Q: What does the starting design look like, and how does it sit on its target, a SprT-like domain-containing protein from Bacillales?

The target sequence is: MDEQEIQRLVEEVSLQYFEVPFLHKAVFNNRLRTTGGRYLLKSHNIELNYRYYEVYGEEELVGIIKHELCHYHLHIAGRGYKHTCPST

The starting minibinder, of 81 residues, is: SNPAGLFSKDQEAYMKGRFARVRALRRKEGKSRKEAYEEVRAYVEEDAKTDPDAAVALDFIIKHPELFLLMAESAFDFNEQ

Computed backbone of the complex, before any changes:
């Protein structure tokens, strides 16, 4: 699985399960040692551990992607709430 | 801490209780995703009449139903990534 394939997979998972598009970058990071992935607050990018894909396969990777997308979509939703505070 | 700035600590705790209730309805009572959502939303609607933390949770649950359910299903932790 290459960088273009992981980008497409994250985009597909976001649309299929969250019904909202993923609009940032997903990449593999070989420096991830003990974690399957992470969400970066400043860039909004998702990083994934290629070793988890190699060892456990695509099904485990999709579970990690869903977890990171929860952080992504919560963070994006939180940006929207700053302007929807009740005036009452 | 909430990196999105969306919820206070009390609101995070309230939401975690709702995640656990969704899981119990799905896994222990065999309810569908839709049934679990509707039951938990109804519970939060009643709480929101008197509890401002429940009112914040309700607004989120109505606006982001799929995200709410996925957070519950993943046992989402506001402090971990």
């Amino acid at each position: 699985m290459d960088e273009q394939e992981i980008q497409r997979l994250v985009e597909e998972v976001s649309l299929q399960y969250f019904e909202v598009p993923f609009l940032h970058k997903a990449v593999f990071n070989n420096r991830l040692r003990t974690t399957g992935g992470r969400y970066l607050l400043k860039s909004h990018n998702i990083e994934l551990n290629y070793r988890y894909y190699e060892v456990y396969g695509e099904e485990e990777l999709v579970g990690i992607i869903k977890h990171e997308l929860c952080h992504y979509h919560l963070h994006i939703a939180g940006r929207g709430y700053k302007h929807t505070c009740p005036s009452t | 801490s909430n990196p999105a700035g969306l919820f206070s600590k009390d609101q995070e705790a309230y939401m975690k209780g709702r995640f656990a209730r969704v899981r119990a309805l799905r896994r222990k009572e065999g309810k569908s995703r839709k049934e679990a959502y509707e039951e938990v939303r109804a519970y939060v609607e009643e709480d929101a009449k008197t509890d401002p933390d429940a009112a914040v949770a309700l607004d989120f649950i109505i606006k982001h139903p799929e995200l709410f359910l996925l957070m519950a299903e993943s046992a989402f932790d506001f402090n971990e990534q």

A: The binder's fourth helix lays Leu67, Leu70 and Met71 across a largely hydrophobic patch formed by target Tyr17, Phe18, Cys70, His73 and Leu74. Binder Phe76 and Phe78, in the tail, also meet target Leu74, while binder Leu6 and Phe60 touch both that residue and target Tyr81. All structures and effects on binding here are computed, judged from a model's scoring of the predicted interface rather than measured. Every swap is made in the best binder so far, called the template.

Q: What comes of changing glutamate 12 to methionine, in the first helix?

A: The design scores far below the template. Binder Glu12 has no stable contact with the target, yet with methionine the binder cannot be placed reliably. The contacts do not explain why.

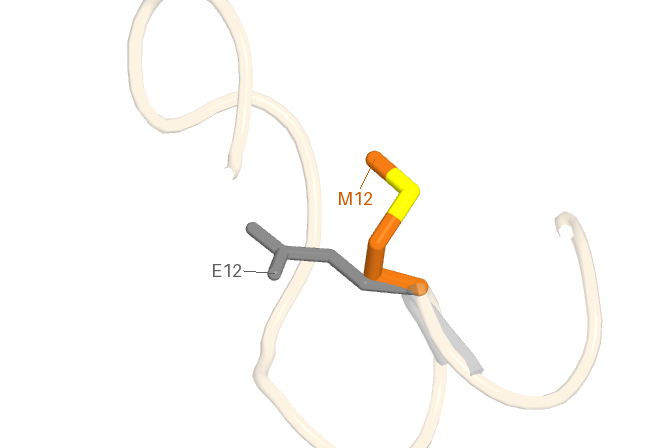
Glutamate 12 to methionine, overlaid on the earlier pose, with the old side chain gray and the new orange; target residues, blue in close-ups, are too distant to appear. These views use one predicted model apiece and draw its polar contacts as dashes; a bond that most other predictions lack is treated as absent in the text.

Q: And proline 3 to alanine, in the opening loop?

A: It scores level with the template. Proline rests on target Leu41 and alanine on target Leu74 and His75, apparently an even trade.

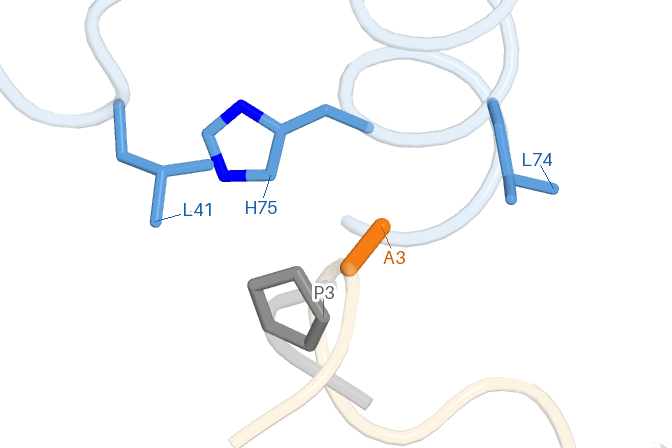
Proline 3 to alanine, with target Leu41, Leu74 and His75.

Q: How about glutamate 66 to asparagine, in the fourth helix?

A: This design is far superior by the score and becomes the template. Binder Glu66 sits against target Glu19, putting two negative charges together. Neutral asparagine hydrogen-bonds to that glutamate and touches target Phe18, so the gain probably comes from turning a repulsion into a favorable polar contact.

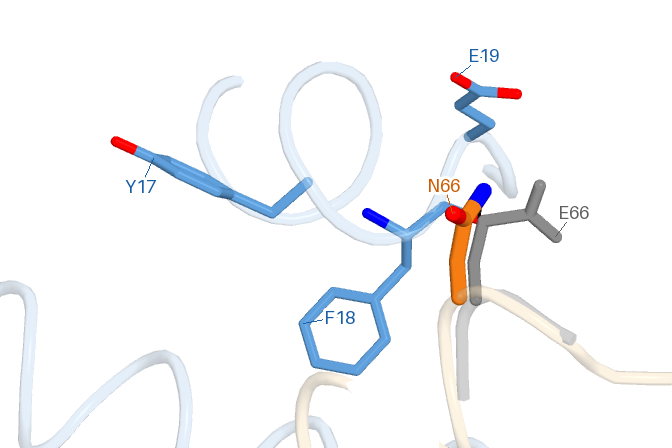
Glutamate 66 to asparagine, with target Tyr17, Phe18 and Glu19.

Q: What does leucine 70 to valine do, a turn along that helix?

A: The score is about the same, so leucine stays. Both side chains meet target Tyr17 and Phe18, while valine exchanges target Lys66 for Cys70. The site seems to tolerate a smaller aliphatic group.

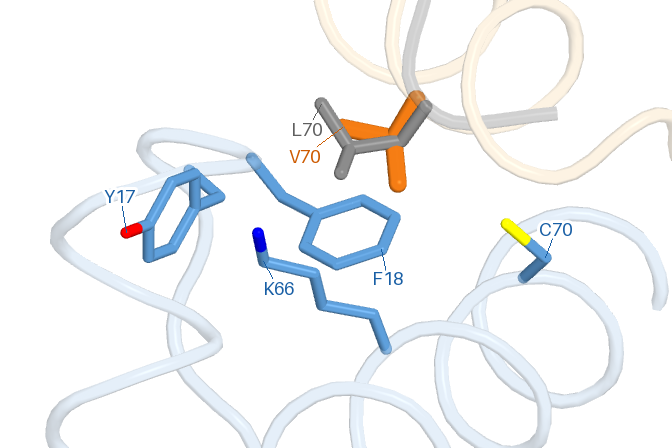
Leucine 70 to valine, with target Tyr17, Phe18, Lys66 and Cys70.

Q: Suppose a design combines phenylalanine 7 to isoleucine, lysine 63 to leucine, phenylalanine 78 to tyrosine and glutamate 80 to lysine?

A: It scores far below the template, and the pose moves. In the tail, binder Glu80 hydrogen-bonds to target His67 and lies against target His67 and His71, whereas lysine makes only a backbone hydrogen bond to the latter. Binder Tyr78 stays on target Leu74, and positions 7 and 63 have little contact before or after. No single swap can be blamed.

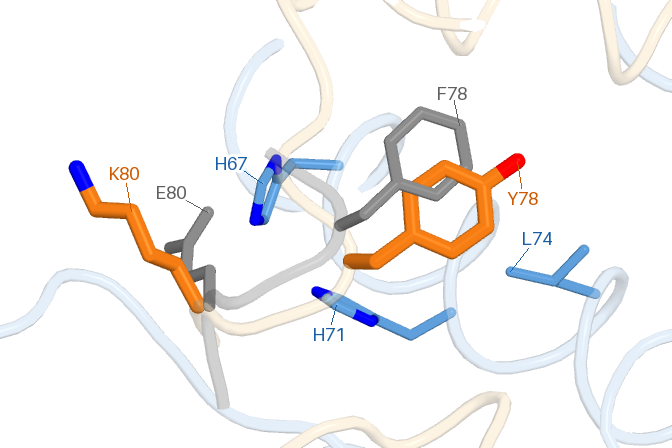
Glutamate 80 to lysine and phenylalanine 78 to tyrosine, with target His67, His71 and Leu74.

Q: What about glutamate 80 to serine alone?

A: That is inferior by the score. Serine hydrogen-bonds to target His71, but gives up glutamate's bond to target His67 and its packing against both histidines. It may be too short to cover this surface.

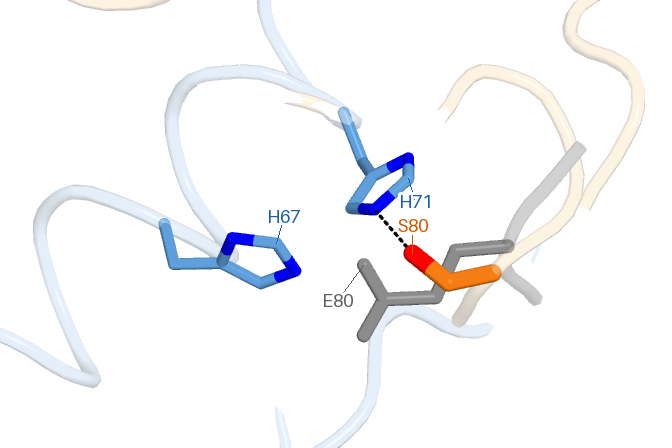
Glutamate 80 to serine, with target His67 and His71.

Q: How does leucine 70 to phenylalanine fare?

A: It scores far below the template. The ring keeps leucine's partners and adds target His67 and Cys70, but the binder shifts and its Leu6 leaves target Tyr81. The ring is probably too bulky, gaining local contacts at the expense of the overall fit.

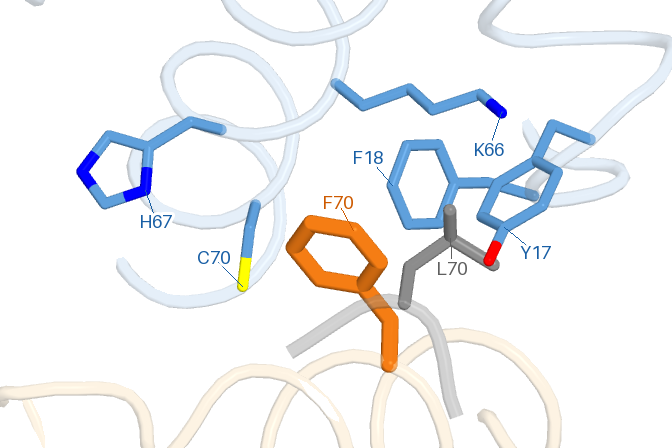
Leucine 70 to phenylalanine, with target Tyr17, Phe18, Lys66, His67 and Cys70.

Q: And glutamate 12 to glutamine?

A: The design roughly ties with the template. Neither residue holds a contact with the target. Since losing the charge is tolerated, that alone is unlikely to explain the methionine result.

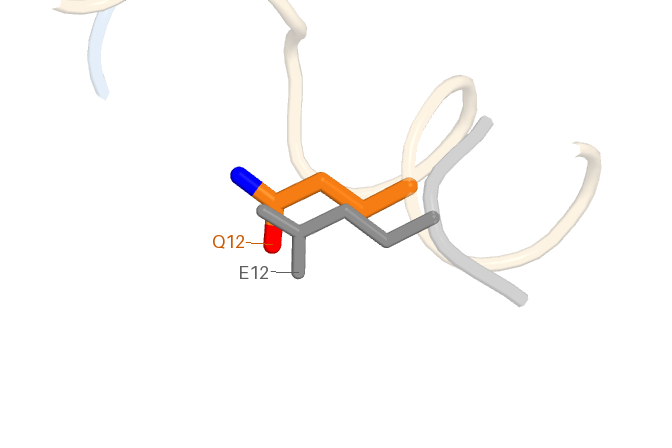
Glutamate 12 to glutamine, with no target residue near enough to draw.

Q: What does phenylalanine 78 to tyrosine do by itself?

A: By the score, it is inferior. Either ring lies on target Leu74, but with tyrosine, binder Glu80 no longer packs against target His67. The added hydroxyl may suit this nonpolar contact poorly and unsettle the tail.

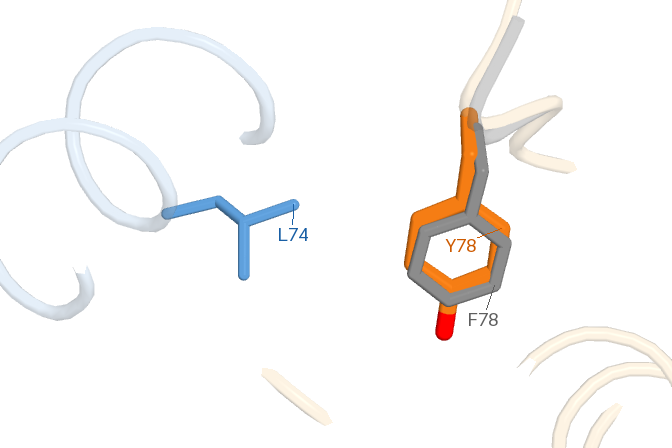
Phenylalanine 78 to tyrosine, with target Leu74.

Q: What happens with asparagine 66 to isoleucine, leucine 67 to proline, leucine 70 to serine and glutamate 80 to serine?

A: The design is far inferior by the score, and no reliable pose emerges. In the template, binder Asn66 bonds to target Glu19 and the two leucines cover the hydrophobic patch. Isoleucine's side chain cannot make that bond, proline tends to break helices, and serine offers little nonpolar surface. Any of these could add to the cost already seen for binder Ser80.

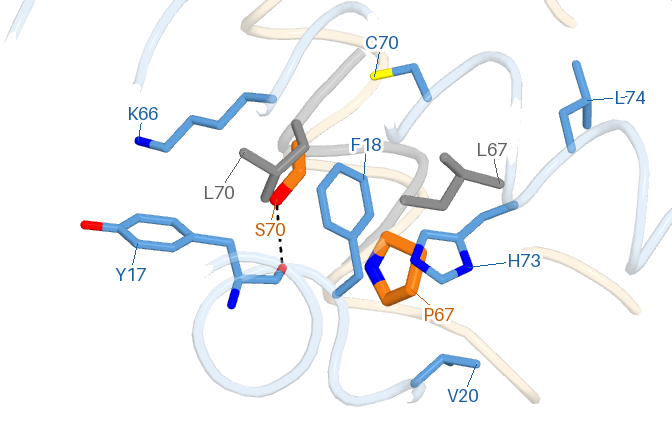
Leucine 70 to serine and leucine 67 to proline, with target residues including Tyr17, Phe18, Cys70 and Leu74.

Q: How about glycine 5 to glutamate, in the opening loop?

A: It scores below the template. Glycine has no lasting contact, while glutamate makes a backbone hydrogen bond to target Lys82. Binder Phe60 gains contact with target Tyr81, but binder Leu6 loses it. Perhaps the loop needs glycine's flexibility to seat that leucine.

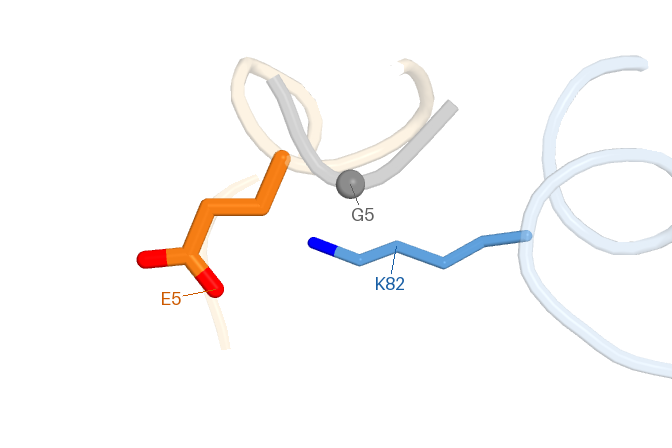
Glycine 5 to glutamate, with target Lys82.

Q: What of leucine 6 to tyrosine, phenylalanine 60 to lysine, leucine 70 to phenylalanine and glutamate 80 to glycine?

A: Together they score far below the template, in an altered pose. Binder residue 6 moves from target Gly78 and Tyr81 to target His71, Leu74 and His75. Binder Lys60 loses the ring's contact with target Leu74, and binder Gly80 manages only a backbone bond to target His71. Phenylalanine at binder position 70 is very costly alone, so the others' share is unclear.

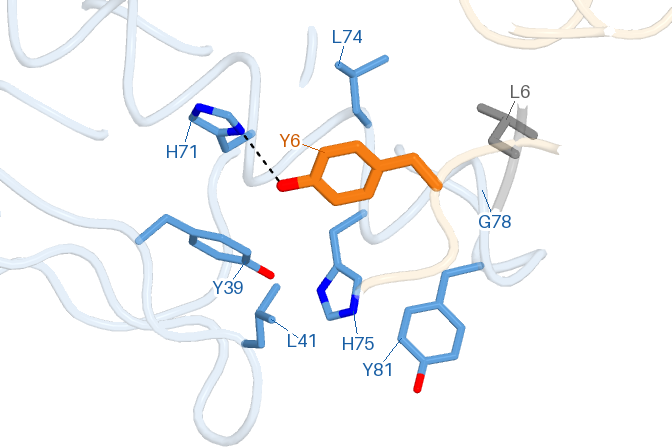
Leucine 6 to tyrosine, with target residues including His71, Leu74, His75, Gly78 and Tyr81.

Q: And serine 74 to valine, in the fourth helix?

A: This scores above the template and replaces it. Serine touches only target His67, while valine also reaches target Lys66. Its branched, nonpolar side chain plausibly fills the space between them better.

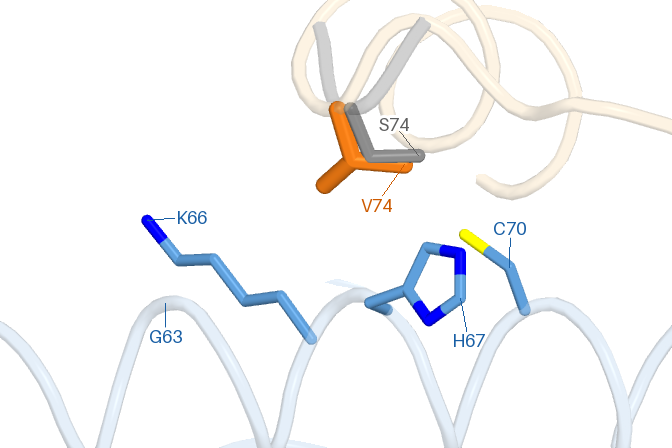
Serine 74 to valine, with target Gly63, Lys66, His67 and Cys70.

Q: What follows from phenylalanine 76 to tyrosine, in the tail?

A: The score hardly moves, and phenylalanine stays. Both rings sit against target Cys70, His71 and Leu74. Tyrosine adds a hydrogen bond to that histidine, with no evident benefit.

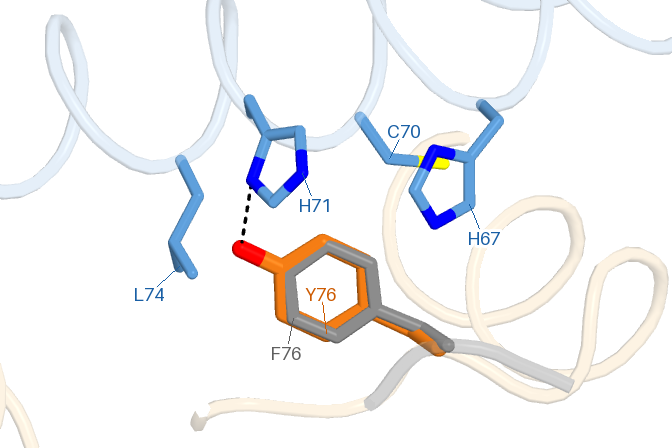
Phenylalanine 76 to tyrosine, with target His67, Cys70, His71 and Leu74.

Q: How does glutamine 81 to serine compare, at the tail's tip?

A: It scores on a par with the template. Glutamine hydrogen-bonds to the backbone of target Tyr39, and serine has no regular partner, suggesting that this bond matters little.

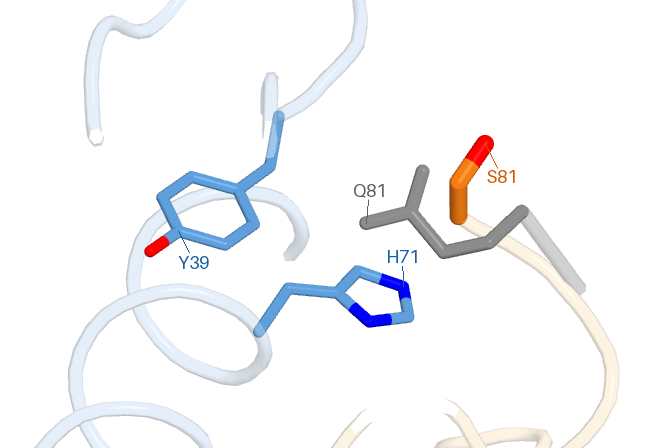
Glutamine 81 to serine, with target Tyr39 and His71.

Q: And lysine 63 to alanine, in the third helix?

A: The score is essentially unchanged. Alanine loses lysine's contact with target Tyr81, and binder Asp59 loses its hydrogen bond to the same residue. Both contacts appear dispensable.

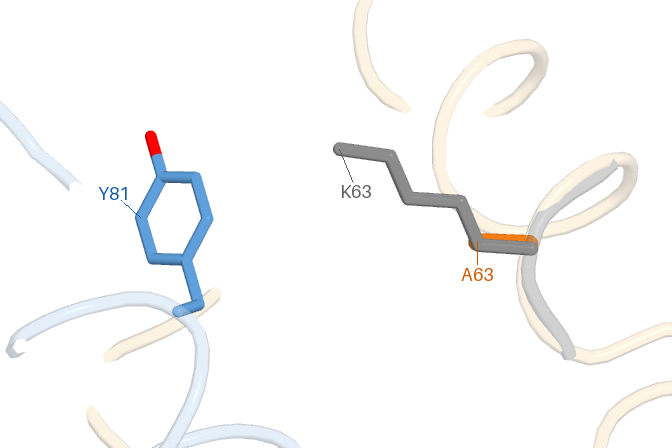
Lysine 63 to alanine, with target Tyr81.

Q: What about alanine 4 to glycine, leucine 6 to isoleucine, lysine 63 to arginine and leucine 70 to tyrosine?

A: That design is far inferior by the score. Binder Gly4 drops a backbone bond to target Lys82, binder Ile6 leaves target Tyr81, and binder Arg63 only grazes that tyrosine. Binder Tyr70 reaches target His67 and Cys70, while binder Val74 loses its contacts and binder Glu73 its salt bridge to target Lys66. Crowding by the ring would fit the phenylalanine result, though this swap is not isolated.

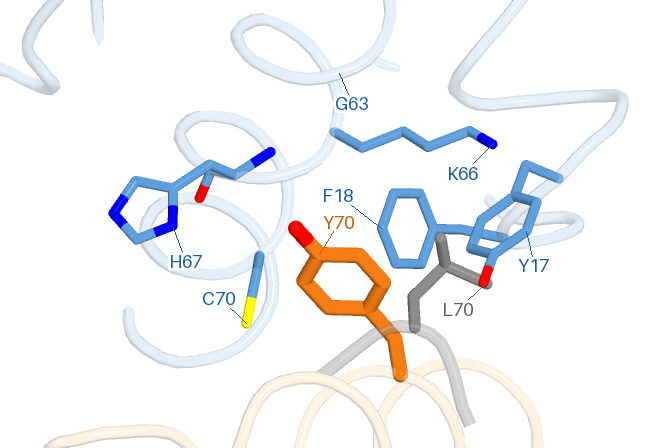
Leucine 70 to tyrosine, with target residues including Tyr17, Phe18, Lys66, His67 and Cys70.

Q: What about glutamate 39 to isoleucine, leucine 70 to valine, asparagine 79 to tyrosine and glutamate 80 to tryptophan?

A: The combination is superior by the score, and all four swaps enter the template. Binder Trp80 trades glutamate's bond to target His67 for broad packing over target Tyr39, Leu41, His71, Leu74 and His75, a surface well suited to a large ring. Binder residue 79 gains a backbone bond to target His71, binder Val70 adds target Cys70, and residue 39, in the binder's second helix, stays out of contact. Valine alone makes little difference on an earlier template, so the tail is a plausible source of the gain, but no one swap can be credited.

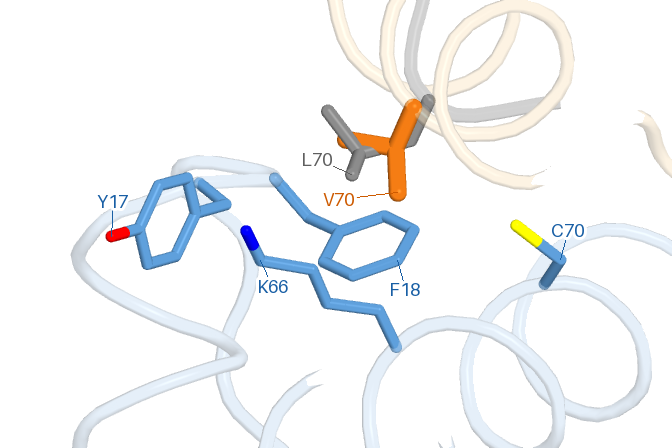
Leucine 70 to valine, with target Tyr17, Phe18, Lys66 and Cys70.

Q: How do leucine 6 to lysine, arginine 33 to valine, phenylalanine 60 to valine and tyrosine 79 to proline fare?

A: They score below the template. Binder Lys6 gives up leucine's packing against target Leu74, Ala77, Gly78 and Tyr81, and binder Val33 loses arginine's bond to the backbone of target Tyr17. Binder residue 60 moves from target Leu74 to Tyr81, while binder Pro79 touches target His71 without the backbone bond. Any of these losses may contribute.

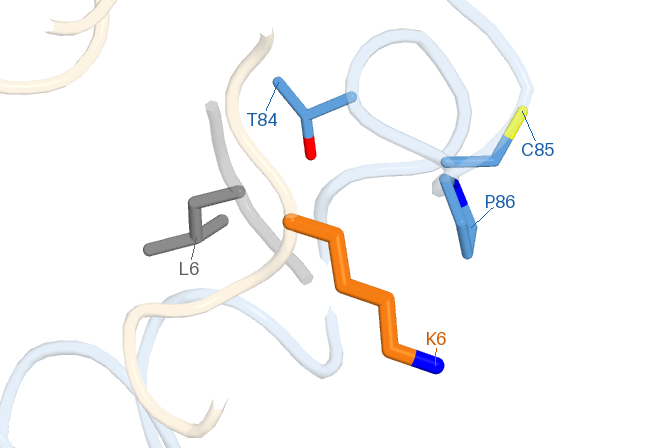
Leucine 6 to lysine, with the old binder overlaid on the new pose, beside target Thr84, Cys85 and Pro86.

Q: Which design is best overall?

A: It carries glutamate 66 to asparagine and serine 74 to valine, plus the group of glutamate 39 to isoleucine, leucine 70 to valine, asparagine 79 to tyrosine and glutamate 80 to tryptophan. It scores far above the start, and its interface is predicted with confidence.

Its sequence is: SNPAGLFSKDQEAYMKGRFARVRALRRKEGKSRKEAYEIVRAYVEEDAKTDPDAAVALDFIIKHPNLFLVMAEVAFDFYWQ

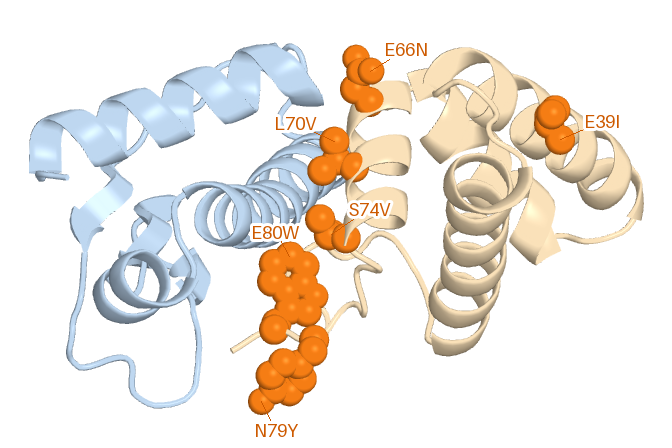
The whole final complex, with the target pale blue, the binder pale orange and side chains that differ from the start as orange spheres.

Q: What does this target want from a binder?

A: The predictions favor nonpolar cover over target Phe18, Cys70 and Leu74, supplied by binder Leu67, Met71, Phe60, Phe76 and Phe78, with leucine or valine at position 70. Around that core, they favor neutral, hydrogen-bonding Asn66 on the binder facing target Glu19, compact binder Val74 against target Lys66 and His67, and binder Leu6 reaching target Tyr81. Binder Tyr79 and Trp80 near target His71 are favored too, though only as part of a group.

On the binder, the predictions argue against a negative charge at 66, an aromatic ring at 70, tyrosine at 78, serine at 80, glutamate at 5 and, for unclear reasons, methionine at 12. Overall, they favor side chains that match the local charge and fill the available space without displacing the rest of the interface.